Substitutions in an antibody Fv against an Opisthorchis felineus DB domain protein

The surface covered by the antibody was largely helical. It consisted of a strip of aliphatic, aromatic and cysteine side chains, an adjoining stretch of a second helical region, and loops bearing aspartates and other polar residues. It belonged to a protein from the liver fluke Opisthorchis felineus that contains a DB domain of unknown function, and the sequence used may be only one domain of that protein. All structures and outcomes were computed, with each substitution judged from a predicted complex and nothing measured.

Target sequence: MSRFIILVTAVLLNEAVSQNIFDYRACMRGCQIRDSYLCLVICSVDEKQRCATRYSQNLRAKLRCLNAAYDDCVAWPTNYADFFTMCNTVFIDGGKLR

Starting Fv: VH: QVQLVQSGAEVKKPGSSVKVSCKASGGPNTTGEYSWVRQAPGQGLEWMGWIIDVIGYVNYAQKFQGRVIITADESSNTAYMELNSLKSEDTAVYYCAKTYIIQRKSGGKYTFKQDEIWGQGTMVTVSS VL: DIVLTQTPLSLPVSLGDQASISCRSSQSLVNSNGNNMLHWYLQKPGQSPKLLIYKASNRDSGVPDRFSGSGSGTDFTLKISRVEAEDLGVYFCSQTLERGLITFGAGTKLELK

Predicted starting complex, target first:
């Protein structure tokens, strides 16, 4: 059984105990109700932080987490002309972690 | 009770620069957007630019591109606006405004409350 | 650039009157989600602006229900059903259709006759 499967199982168990595990896509969908650019940015920053914290000891897993988040960000349905640049700022250009 | 407090009034000579500060206090420490808006005496409002503080992401109005620098120091909850090469037509009250979002999760759904607050304004007078 | 044209520029009223302020945009302010990205602010004498109405018709927290916004696309209206002394000042419309460009109308001064 791969370490990735064990880590996924541990994450799911922590989610069942902790009702505050962050869900990036759910956060981003919540923003569409408010139609808020800042909301989308906050969700993306929070996902970056989750990736960094969750996989602090495993660079490969951290990069996979960040790349998946980046792909979700740049593909997000929005009209904001600068949204691609925002995604790059958060996930590629190394904005601050909280 | 979030409050924005701006630095005091300034008198400047043409060709110089001004840097106005905007400190946020008394509220949630969340990622926010600071906008800078000016108002010349007896005139309307003019947007200059914004910054998203935690990521340092800026966007400037075309009119001010190349003359304005907007920065933020997240550790002190302070945003700054610097305007260079001042002219008499830059005489105005300069406002900062902060938009911030309080995020809540309940039952797997996210909800957001968005608030906007304005600083008291900073009078900048440019005269010979 | 998106130009916002407010009419009238000055609106003299008596307390208790209904007031109506118009904002016309040079292009549609409807975004991809169907929302009108037009907002209303009040600047009372000697004060900074304060948000009243966002996305054409939504009152900001703590704004009295005598304020109402309406309109869609290019034509928007702010109404005050019964003007009170605290409502006097300059009203601005603003648009945020594109993040890199925010504009304001020239303002409408609501003042006593």
């Amino acid at each position: 059984m791969s370490r990735f499967i064990i880590l996924v199982t541990a994450v799911l168990l922590n989610e069942a105990v902790s009702q505050n595990i962050f869900d990036y896509r759910a956060c981003m969908r919540g923003c569409q109700i408010r139609d808020s650019y800042l909301c989308l940015v906050i969700c993306s920053v929070d996902e970056k932080q989750r990736c960094a914290t969750r996989y602090s000891q495993n660079l490969r897993a951290k990069l996979r987490c960040l790349n998946a988040a980046y792909d979700d960000c740049v593909a997000w349905p929005t009209n904001y002309a600068d949204f691609f640049t925002m995604c790059n700022t958060v996930f590629i250009d190394g904005g601050k972690l909280r | 009770q979030v409050q924005l407090v701006q630095s005091g009034a300034e008198v400047k000579k043409p060709g110089s620069s001004v840097k106005v500060s905007c400190k946020a206090s008394g509220g949630p420490n969340t990622t926010g957007e600071y906008s800078w808006v000016r108002q010349a005496p007896g005139q309307g409002l003019e947007w200059m630019g914004w910054i998203i503080d935690v990521i340092g992401y800026v966007n400037y109005a075309q009119k001010f591109q190349g003359r304005v620098i907007i920065t933020a120091d997240e550790s002190s909850n302070t945003a700054y606006m610097e305007l260079n090469s001042l002219k008499s037509e830059d005489t105005a009250v300069y406002y900062c405004a902060k938009t911030y979002i309080i995020q809540r999760k309940s039952g797997g759904k996210y909800t957001f409350k968005q608030d906007e607050i304005w600083g008291q304004g900073t009078m900048v007078t440019v005269s010979s | 650039d998106i130009v916002l044209t407010q009419t009238p520029l000055s609106l003299p009223v008596s307390l208790g009157d209904q007031a109506s302020i118009s904002c016309r945009s040079s292009q549609s302010l409807v975004n991809s989600n169907g929302n009108n990205m037009l907002h209303w602010y009040l600047q009372k004498p000697g004060q900074s602006p304060k948000l009243l109405i966002y996305k054409a018709s939504n009152r900001d927290s703590g704004v009295p229900d005598r304020f109402s916004g309406s309109g869609s696309g290019t034509d928007f209206t702010l109404k005050i059903s019964r003007v009170e002394a605290e409502d006097l000042g300059v009203y601005f419309c603003s648009q945020t259709l594109e993040r890199g460009l925010i504009t304001f109308g020239a303002g409408t001064k609501l003042e006593l006759k």

HC and LC denote the antibody's heavy and light chains, each numbered sequentially. Every variant was made from the current lead, the best design up to that point, and compared with it. The starting Fv was the first lead.

HC Tyr57→Lys changed a CDR-H2 residue that hydrogen-bonded to target Asp82 and packed against Asp82 and Thr85. The variant ranked worse. Lysine formed a salt bridge with Asp82 but did not keep the packing, and nearby HC Ile55 traded target Val90 for Val41. An exposed ion pair, which must compete with water, was probably a poor exchange for a ring that offered both a hydrogen bond and a broad face.

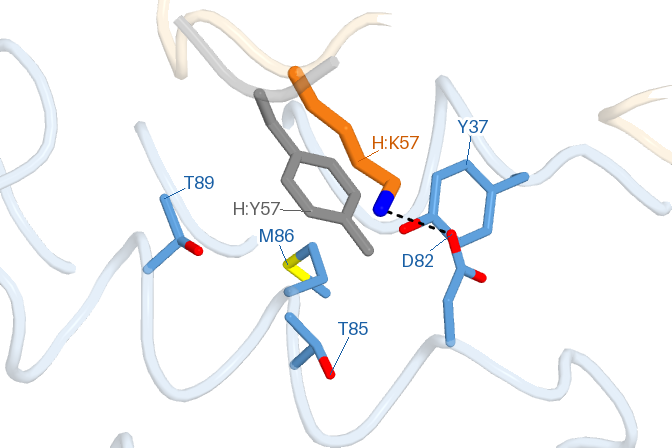
HC Tyr57→Lys near target Asp82, Thr85 and Thr89, with the old side chain in gray, the new one in orange and target residues in blue. Here and below, any dashes link polar atoms that lie close in one sampled model; the description keeps to bonds found in a majority of the models.

HC Ile52→Phe enlarged a CDR-H2 side chain that rested on target Tyr37 and Val41. This was predicted to be deleterious. Phenylalanine kept both partners and also reached Leu38, so lost contact did not explain the result. A rigid, flat ring may have suited the space less well than a branched aliphatic group.

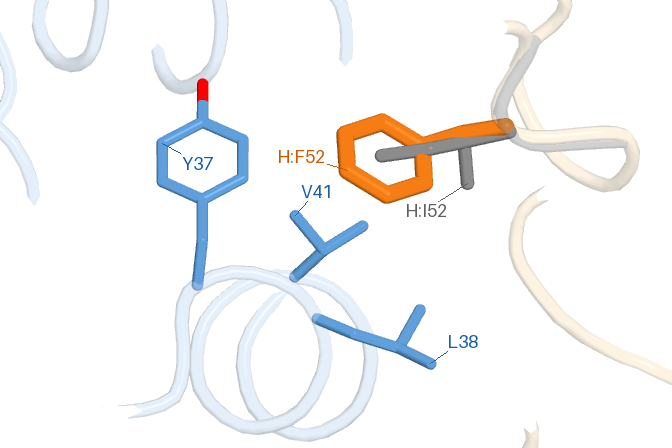
HC Ile52→Phe with target Tyr37, Leu38 and Val41.

In CDR-H1, HC Thr31→Pro replaced a residue that lay against target Ile42. The ranking hardly moved. Proline touched target Arg98 instead, while HC Ile55 picked up Val41 and HC Thr99 lost Leu38. These small gains and losses may have offset each other.

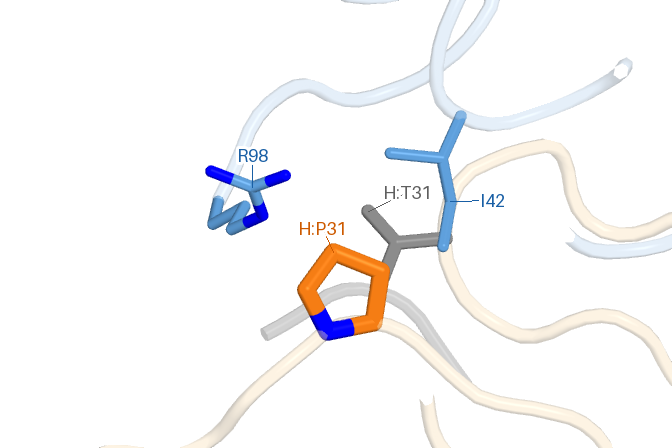
HC Thr31→Pro with target Ile42 and Arg98.

HC Asn29→Arg, in the same loop, altered a position with no consistent target contact. The substitution was predicted to be neutral. Arginine found no lasting partner either, and its charge presumably stayed in solvent.

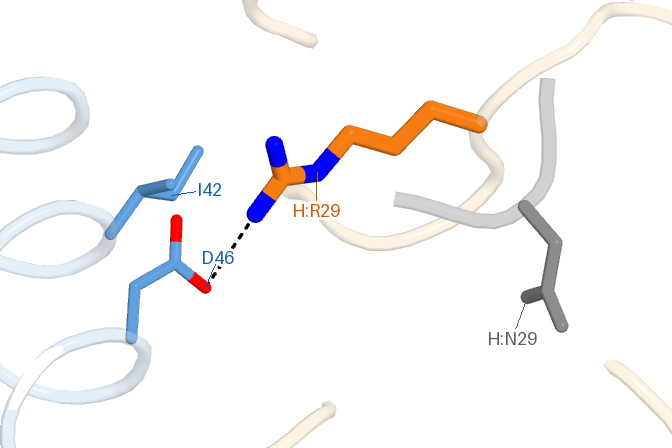
HC Asn29→Arg with target Ile42 and Asp46, the old binder superimposed on the new pose.

HC Arg104→Glu + HC Lys105→Tyr changed adjacent residues of CDR-H3. Arg104 had no stable partner, whereas Lys105 hydrogen-bonded to the backbone of target Ile21. Together they ranked worse than the lead. Glu104 remained free, Tyr105 only grazed Ile21, and the pose shifted, bringing HC Trp50 against target Tyr37. The lost hydrogen bond or the drop in the loop's positive charge could have been responsible, but this variant could not separate them.

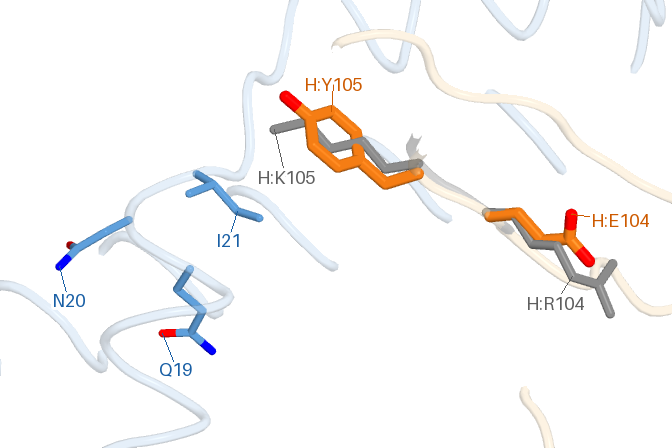
HC Arg104→Glu + HC Lys105→Tyr with target Gln19, Asn20 and Ile21.

HC Phe112→Arg took a CDR-H3 ring that covered target Cys27, Gly30, Cys31 and Cys39 and made it a charged chain. The predicted effect was deleterious. Arginine retained only Cys39, although LC Asn33 gained packing on target Gln32. Cysteine and glycine make a shallow, mostly nonpolar surface that probably accepted a ring more readily than a guanidinium group.

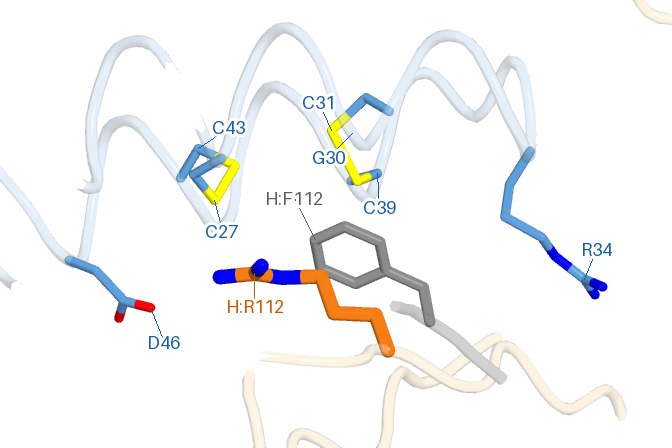
HC Phe112→Arg with target Cys27, Gly30, Cys31 and Cys39.

LC Tyr54→Phe removed the hydroxyl from a framework residue that just brushed target Arg34. The variant ranked level with the lead. Phenylalanine had no persistent contact, and elsewhere HC Lys105 gained a hydrogen bond to the backbone of target Gln19. The hydroxyl appeared to contribute little.

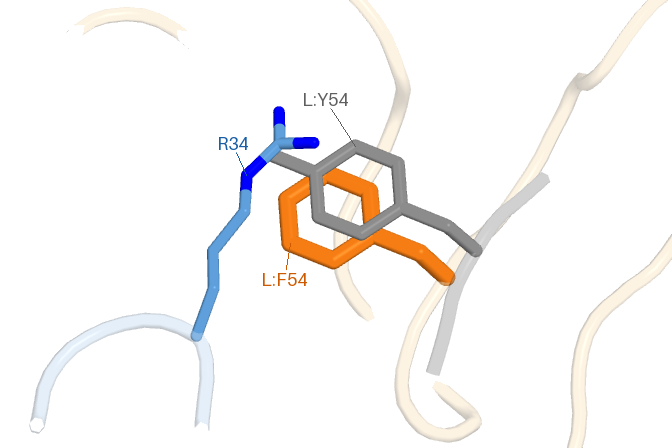
LC Tyr54→Phe beside target Arg34.

HC Ile52→Thr put a smaller, polar side chain in place of the isoleucine that packed on target Tyr37 and Val41. It ranked worse. Threonine lost both contacts and scarcely reached Leu38. With phenylalanine also disfavored, the site seemed to require nonpolar bulk of about the size and shape of isoleucine.

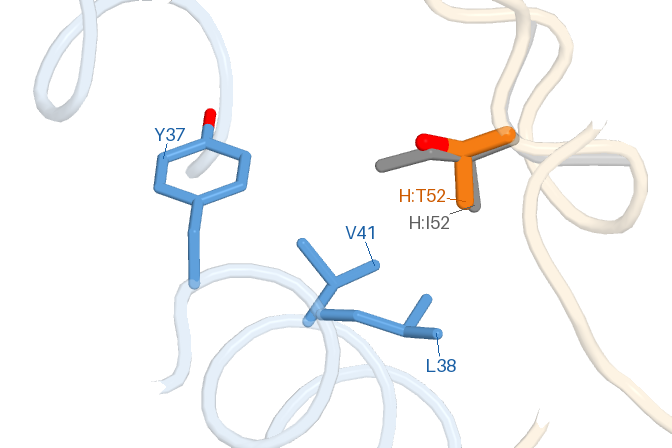
HC Ile52→Thr with target Tyr37, Leu38 and Val41.

HC Tyr57→Ser + HC Phe112→Trp altered the ring on target Asp82 and Thr85 together with the ring on the cysteine patch. The combination was predicted to be deleterious. Serine made only glancing contact with target Tyr37 and Asp82. Trp112 left the cysteines to pack on target Arg34, with which it also made a backbone hydrogen bond. HC Gln114 lost its bond to target Ser36, and HC Ile55 again moved from Val90 to Val41. Both original packing arrangements were gone, so either substitution could have carried the cost.

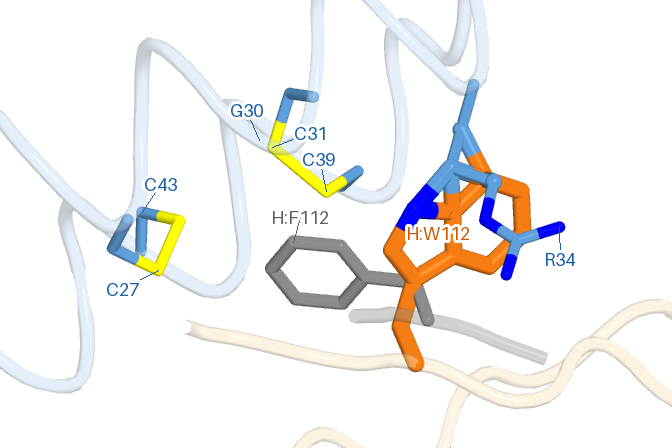
HC Phe112→Trp with target Cys27, Cys31, Arg34 and Cys39.

LC Asn31→Asp placed a negative charge on a CDR-L1 residue that hydrogen-bonded to target Asp35. The outcome was predicted to be neutral. The new aspartate lost that bond and barely met target Asn79. In a shifted pose, LC Ser32, LC Asn33 and HC Gln114 also lost hydrogen bonds, and HC Glu33 came close to the like charge of Asp35. New packing of HC Trp50 on target Tyr37 and HC Phe112 on target Ile33 may have compensated, but the contacts did not readily explain so little change.

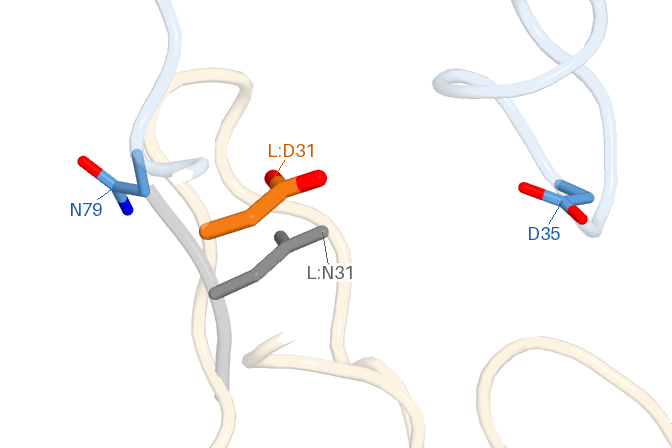
LC Asn31→Asp with target Asp35 and Asn79.

HC Ile101→Val + HC Gln103→Leu modified CDR-H3 along the nonpolar strip. Ile101 packed on target Leu38, Cys39 and Ile42, while Gln103 made only marginal contact with Phe22, Cys27, Cys43 and Asp46. This variant ranked better and became the current lead. Valine preserved the isoleucine's contacts, and leucine settled on Cys39. The pose shifted, and LC Ser32 lost its hydrogen bond to target Asn79. A more compact, more hydrophobic loop surface may have seated more closely, though neither substitution was tested alone.

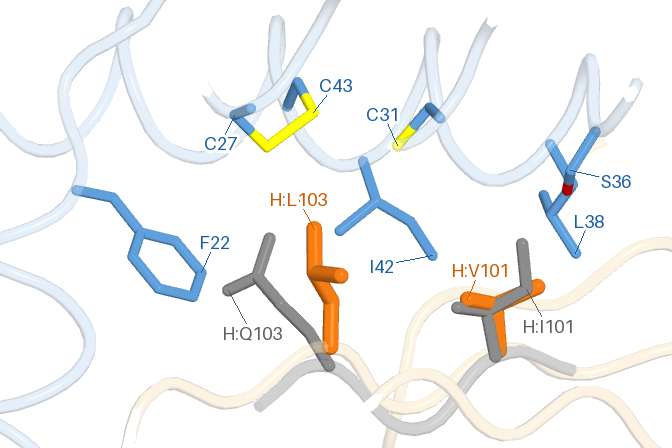
HC Ile101→Val + HC Gln103→Leu with target Cys27, Leu38, Ile42 and Cys43.

HC Ile52→Thr + HC Tyr57→Lys was made on this new lead. There, Ile52 packed on target Tyr37, Leu38 and Val41, and Tyr57 hydrogen-bonded to Asp82 while lying across Asp82, Thr85, Met86 and Thr89. The pair ranked far worse. Threonine barely reached Leu38, and lysine touched Asp82 without a salt bridge. The pose moved, HC Ile55 lost target Val90, and LC Ser32 regained its bond to Asn79. Each substitution had been deleterious alone in the starting design, and together they removed most of the CDR-H2 packing, the likely source of the large penalty.

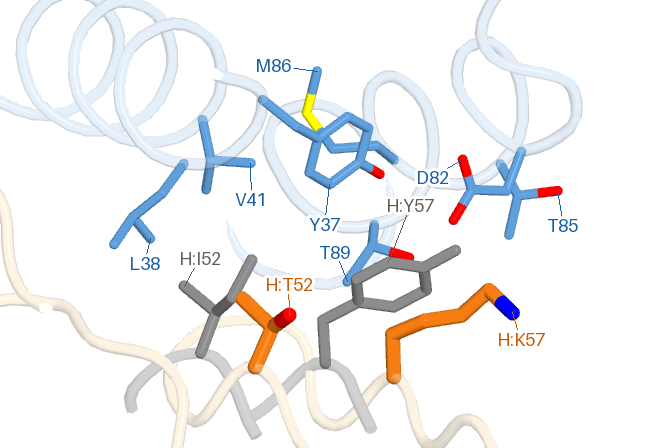
HC Ile52→Thr + HC Tyr57→Lys with target Tyr37, Leu38, Val41, Asp82, Thr85 and Met86.

HC Tyr100→Gln + LC Asn33→Tyr involved both chains. Tyr100 in CDR-H3 only skimmed target Leu38, while Asn33 in CDR-L1 packed on target Asp35 and hydrogen-bonded to it and to the Gln32 backbone. The ranking was essentially unchanged. Gln100 stayed marginal. Tyr33 packed on target Gln32, Asp35 and Tyr80 and hydrogen-bonded to Thr78 and the Pro77 backbone. As the pose shifted, LC Lys55 gained a bond to the Asp35 backbone and LC Met37 lost its contact with that residue. One polar network had apparently replaced another of similar value, and the lead was kept.

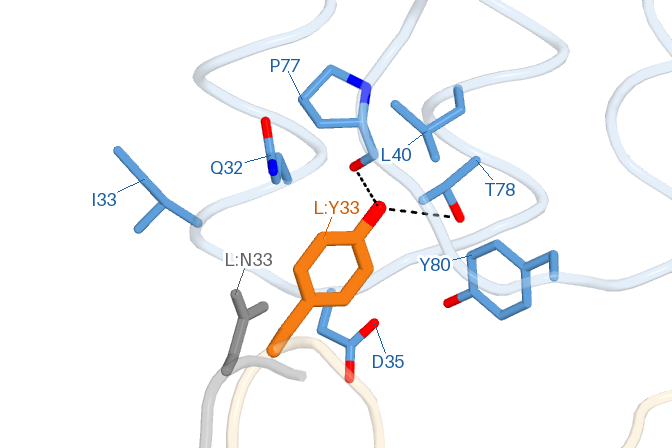
LC Asn33→Tyr with target Gln32, Asp35, Pro77, Thr78 and Tyr80.

HC Arg104→Glu, now by itself, reversed the charge of a residue without a steady target partner. It was predicted to be neutral. The pose shifted, but glutamate likewise made no regular contact. This pointed to HC Lys105→Tyr as the likelier cause of the earlier pair's decline, although the two variants came from different leads.

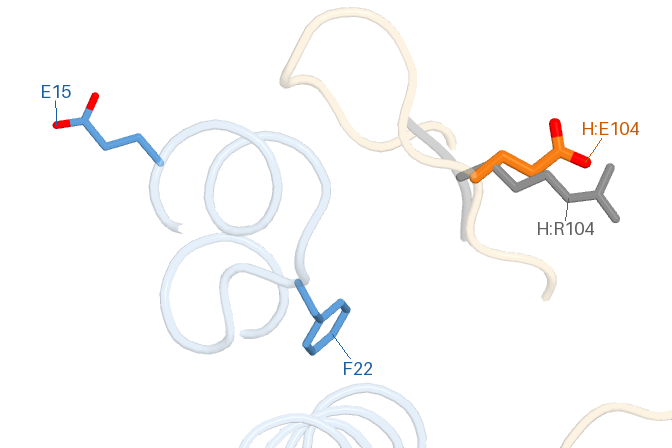
HC Arg104→Glu with target Glu15 and Phe22.

LC Asn33→Lys + LC Lys55→Arg changed two residues around target Asp35. Asn33 hydrogen-bonded to Asp35 and the Gln32 backbone. Lys55, in CDR-L2, packed on Asp35, formed a salt bridge with it and hydrogen-bonded to the Arg34 backbone. The variant ranked below the lead. Lys33 kept only packing on Gln32 and Asp35, and Arg55 barely grazed Arg34. In the shifted pose, LC Asn35 and LC Met37 also stopped packing on Asp35, and new bonds from HC Lys105 to target Ile21 and LC Ser32 to target Asn79 did not make up the difference. Adding positive charge near an aspartate had produced no salt bridge, suggesting that placement mattered more than net charge, though the blame could not be divided.

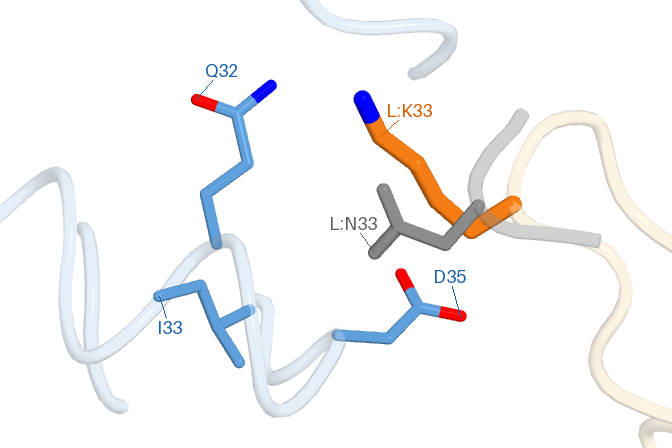
LC Asn33→Lys with target Gln32, Ile33 and Asp35.

HC Leu103→Gly + HC Arg104→Pro removed the side chain that packed on target Cys39 and constrained the backbone at its unengaged neighbor. The prediction was neutral. Neither new residue held a target contact, and HC Val101 also lost Cys39. In the altered pose, however, HC Lys105 formed a salt bridge with target Asp46, HC Tyr110 made a backbone hydrogen bond to Arg34, and HC Ile55 reached Val41. The loop seemed able to compensate, so leucine at this position was not indispensable.

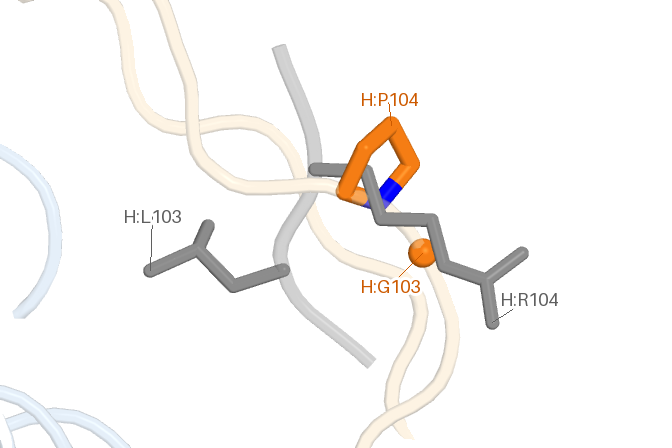
HC Leu103→Gly + HC Arg104→Pro, with the old binder superimposed on the new pose and no target residue near enough to draw.

LC Gly100→Asn added a side chain at a CDR-L3 position that had no consistent contact with the target. The substitution was predicted to be beneficial, and the variant became the lead. Asparagine made no steady contact either, although the pose shifted, so direct contacts did not explain the gain. Replacing a flexible glycine might have steadied the loop beside LC Arg99, which packed on target Tyr37 and Tyr80.

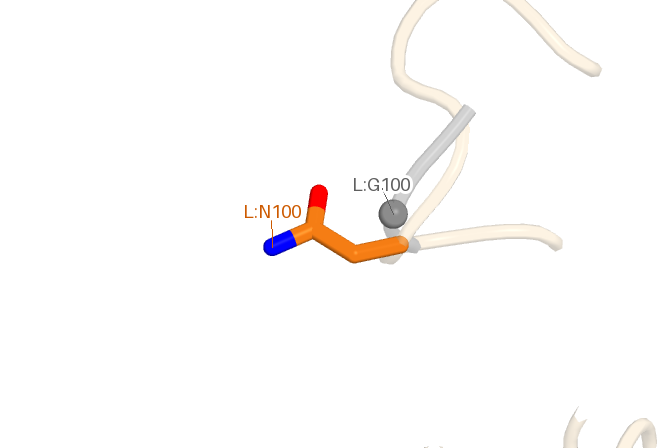
LC Gly100→Asn, with no target residue near enough to draw.

The best design overall carried HC Ile101→Val + HC Gln103→Leu + LC Gly100→Asn. It ranked far better than the starting Fv, and its predicted interface was of moderate confidence.

Final Fv: VH: QVQLVQSGAEVKKPGSSVKVSCKASGGPNTTGEYSWVRQAPGQGLEWMGWIIDVIGYVNYAQKFQGRVIITADESSNTAYMELNSLKSEDTAVYYCAKTYVILRKSGGKYTFKQDEIWGQGTMVTVSS VL: DIVLTQTPLSLPVSLGDQASISCRSSQSLVNSNGNNMLHWYLQKPGQSPKLLIYKASNRDSGVPDRFSGSGSGTDFTLKISRVEAEDLGVYFCSQTLERNLITFGAGTKLELK

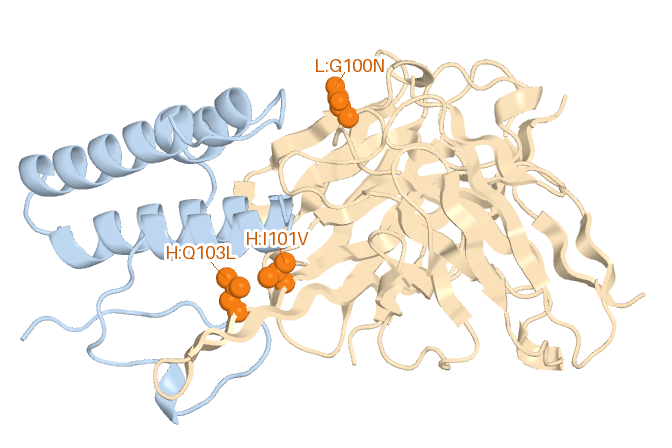
The whole final complex, with the target in pale blue, the binder in pale orange and side chains that differ from the start as orange spheres.

The predictions favored nonpolar side chains of well-matched size over target Tyr37, Leu38, Cys39, Val41 and Ile42. Isoleucine at HC 52 did better than either a ring or a small polar residue, and HC Val101 with Leu103 was favored as a pair. Phenylalanine was preferred to arginine at HC 112, where it finally lay on target Arg34, Ser36 and Cys39. On the neighboring helix, tyrosine at HC 57 combined hydrogen bonding to target Asp82 with packing on Thr85, Met86 and Thr89, beside HC Ile55 on Thr89 and Val90.

At target Asp35, the favored design supplied hydrogen bonds from LC Asn31, Asn33 and Asn35 and a salt bridge from LC Lys55, although variants altering LC 31 or 33 could rank equally well. The models argued against trading the HC 57 or HC 112 ring for a basic chain, stripping the CDR-H2 packing, or changing LC 33 and 55 together to lysine and arginine. Charge changes at the unengaged HC 29 and 104 offered nothing, whereas asparagine at LC 100 was favored without any steady contact of its own.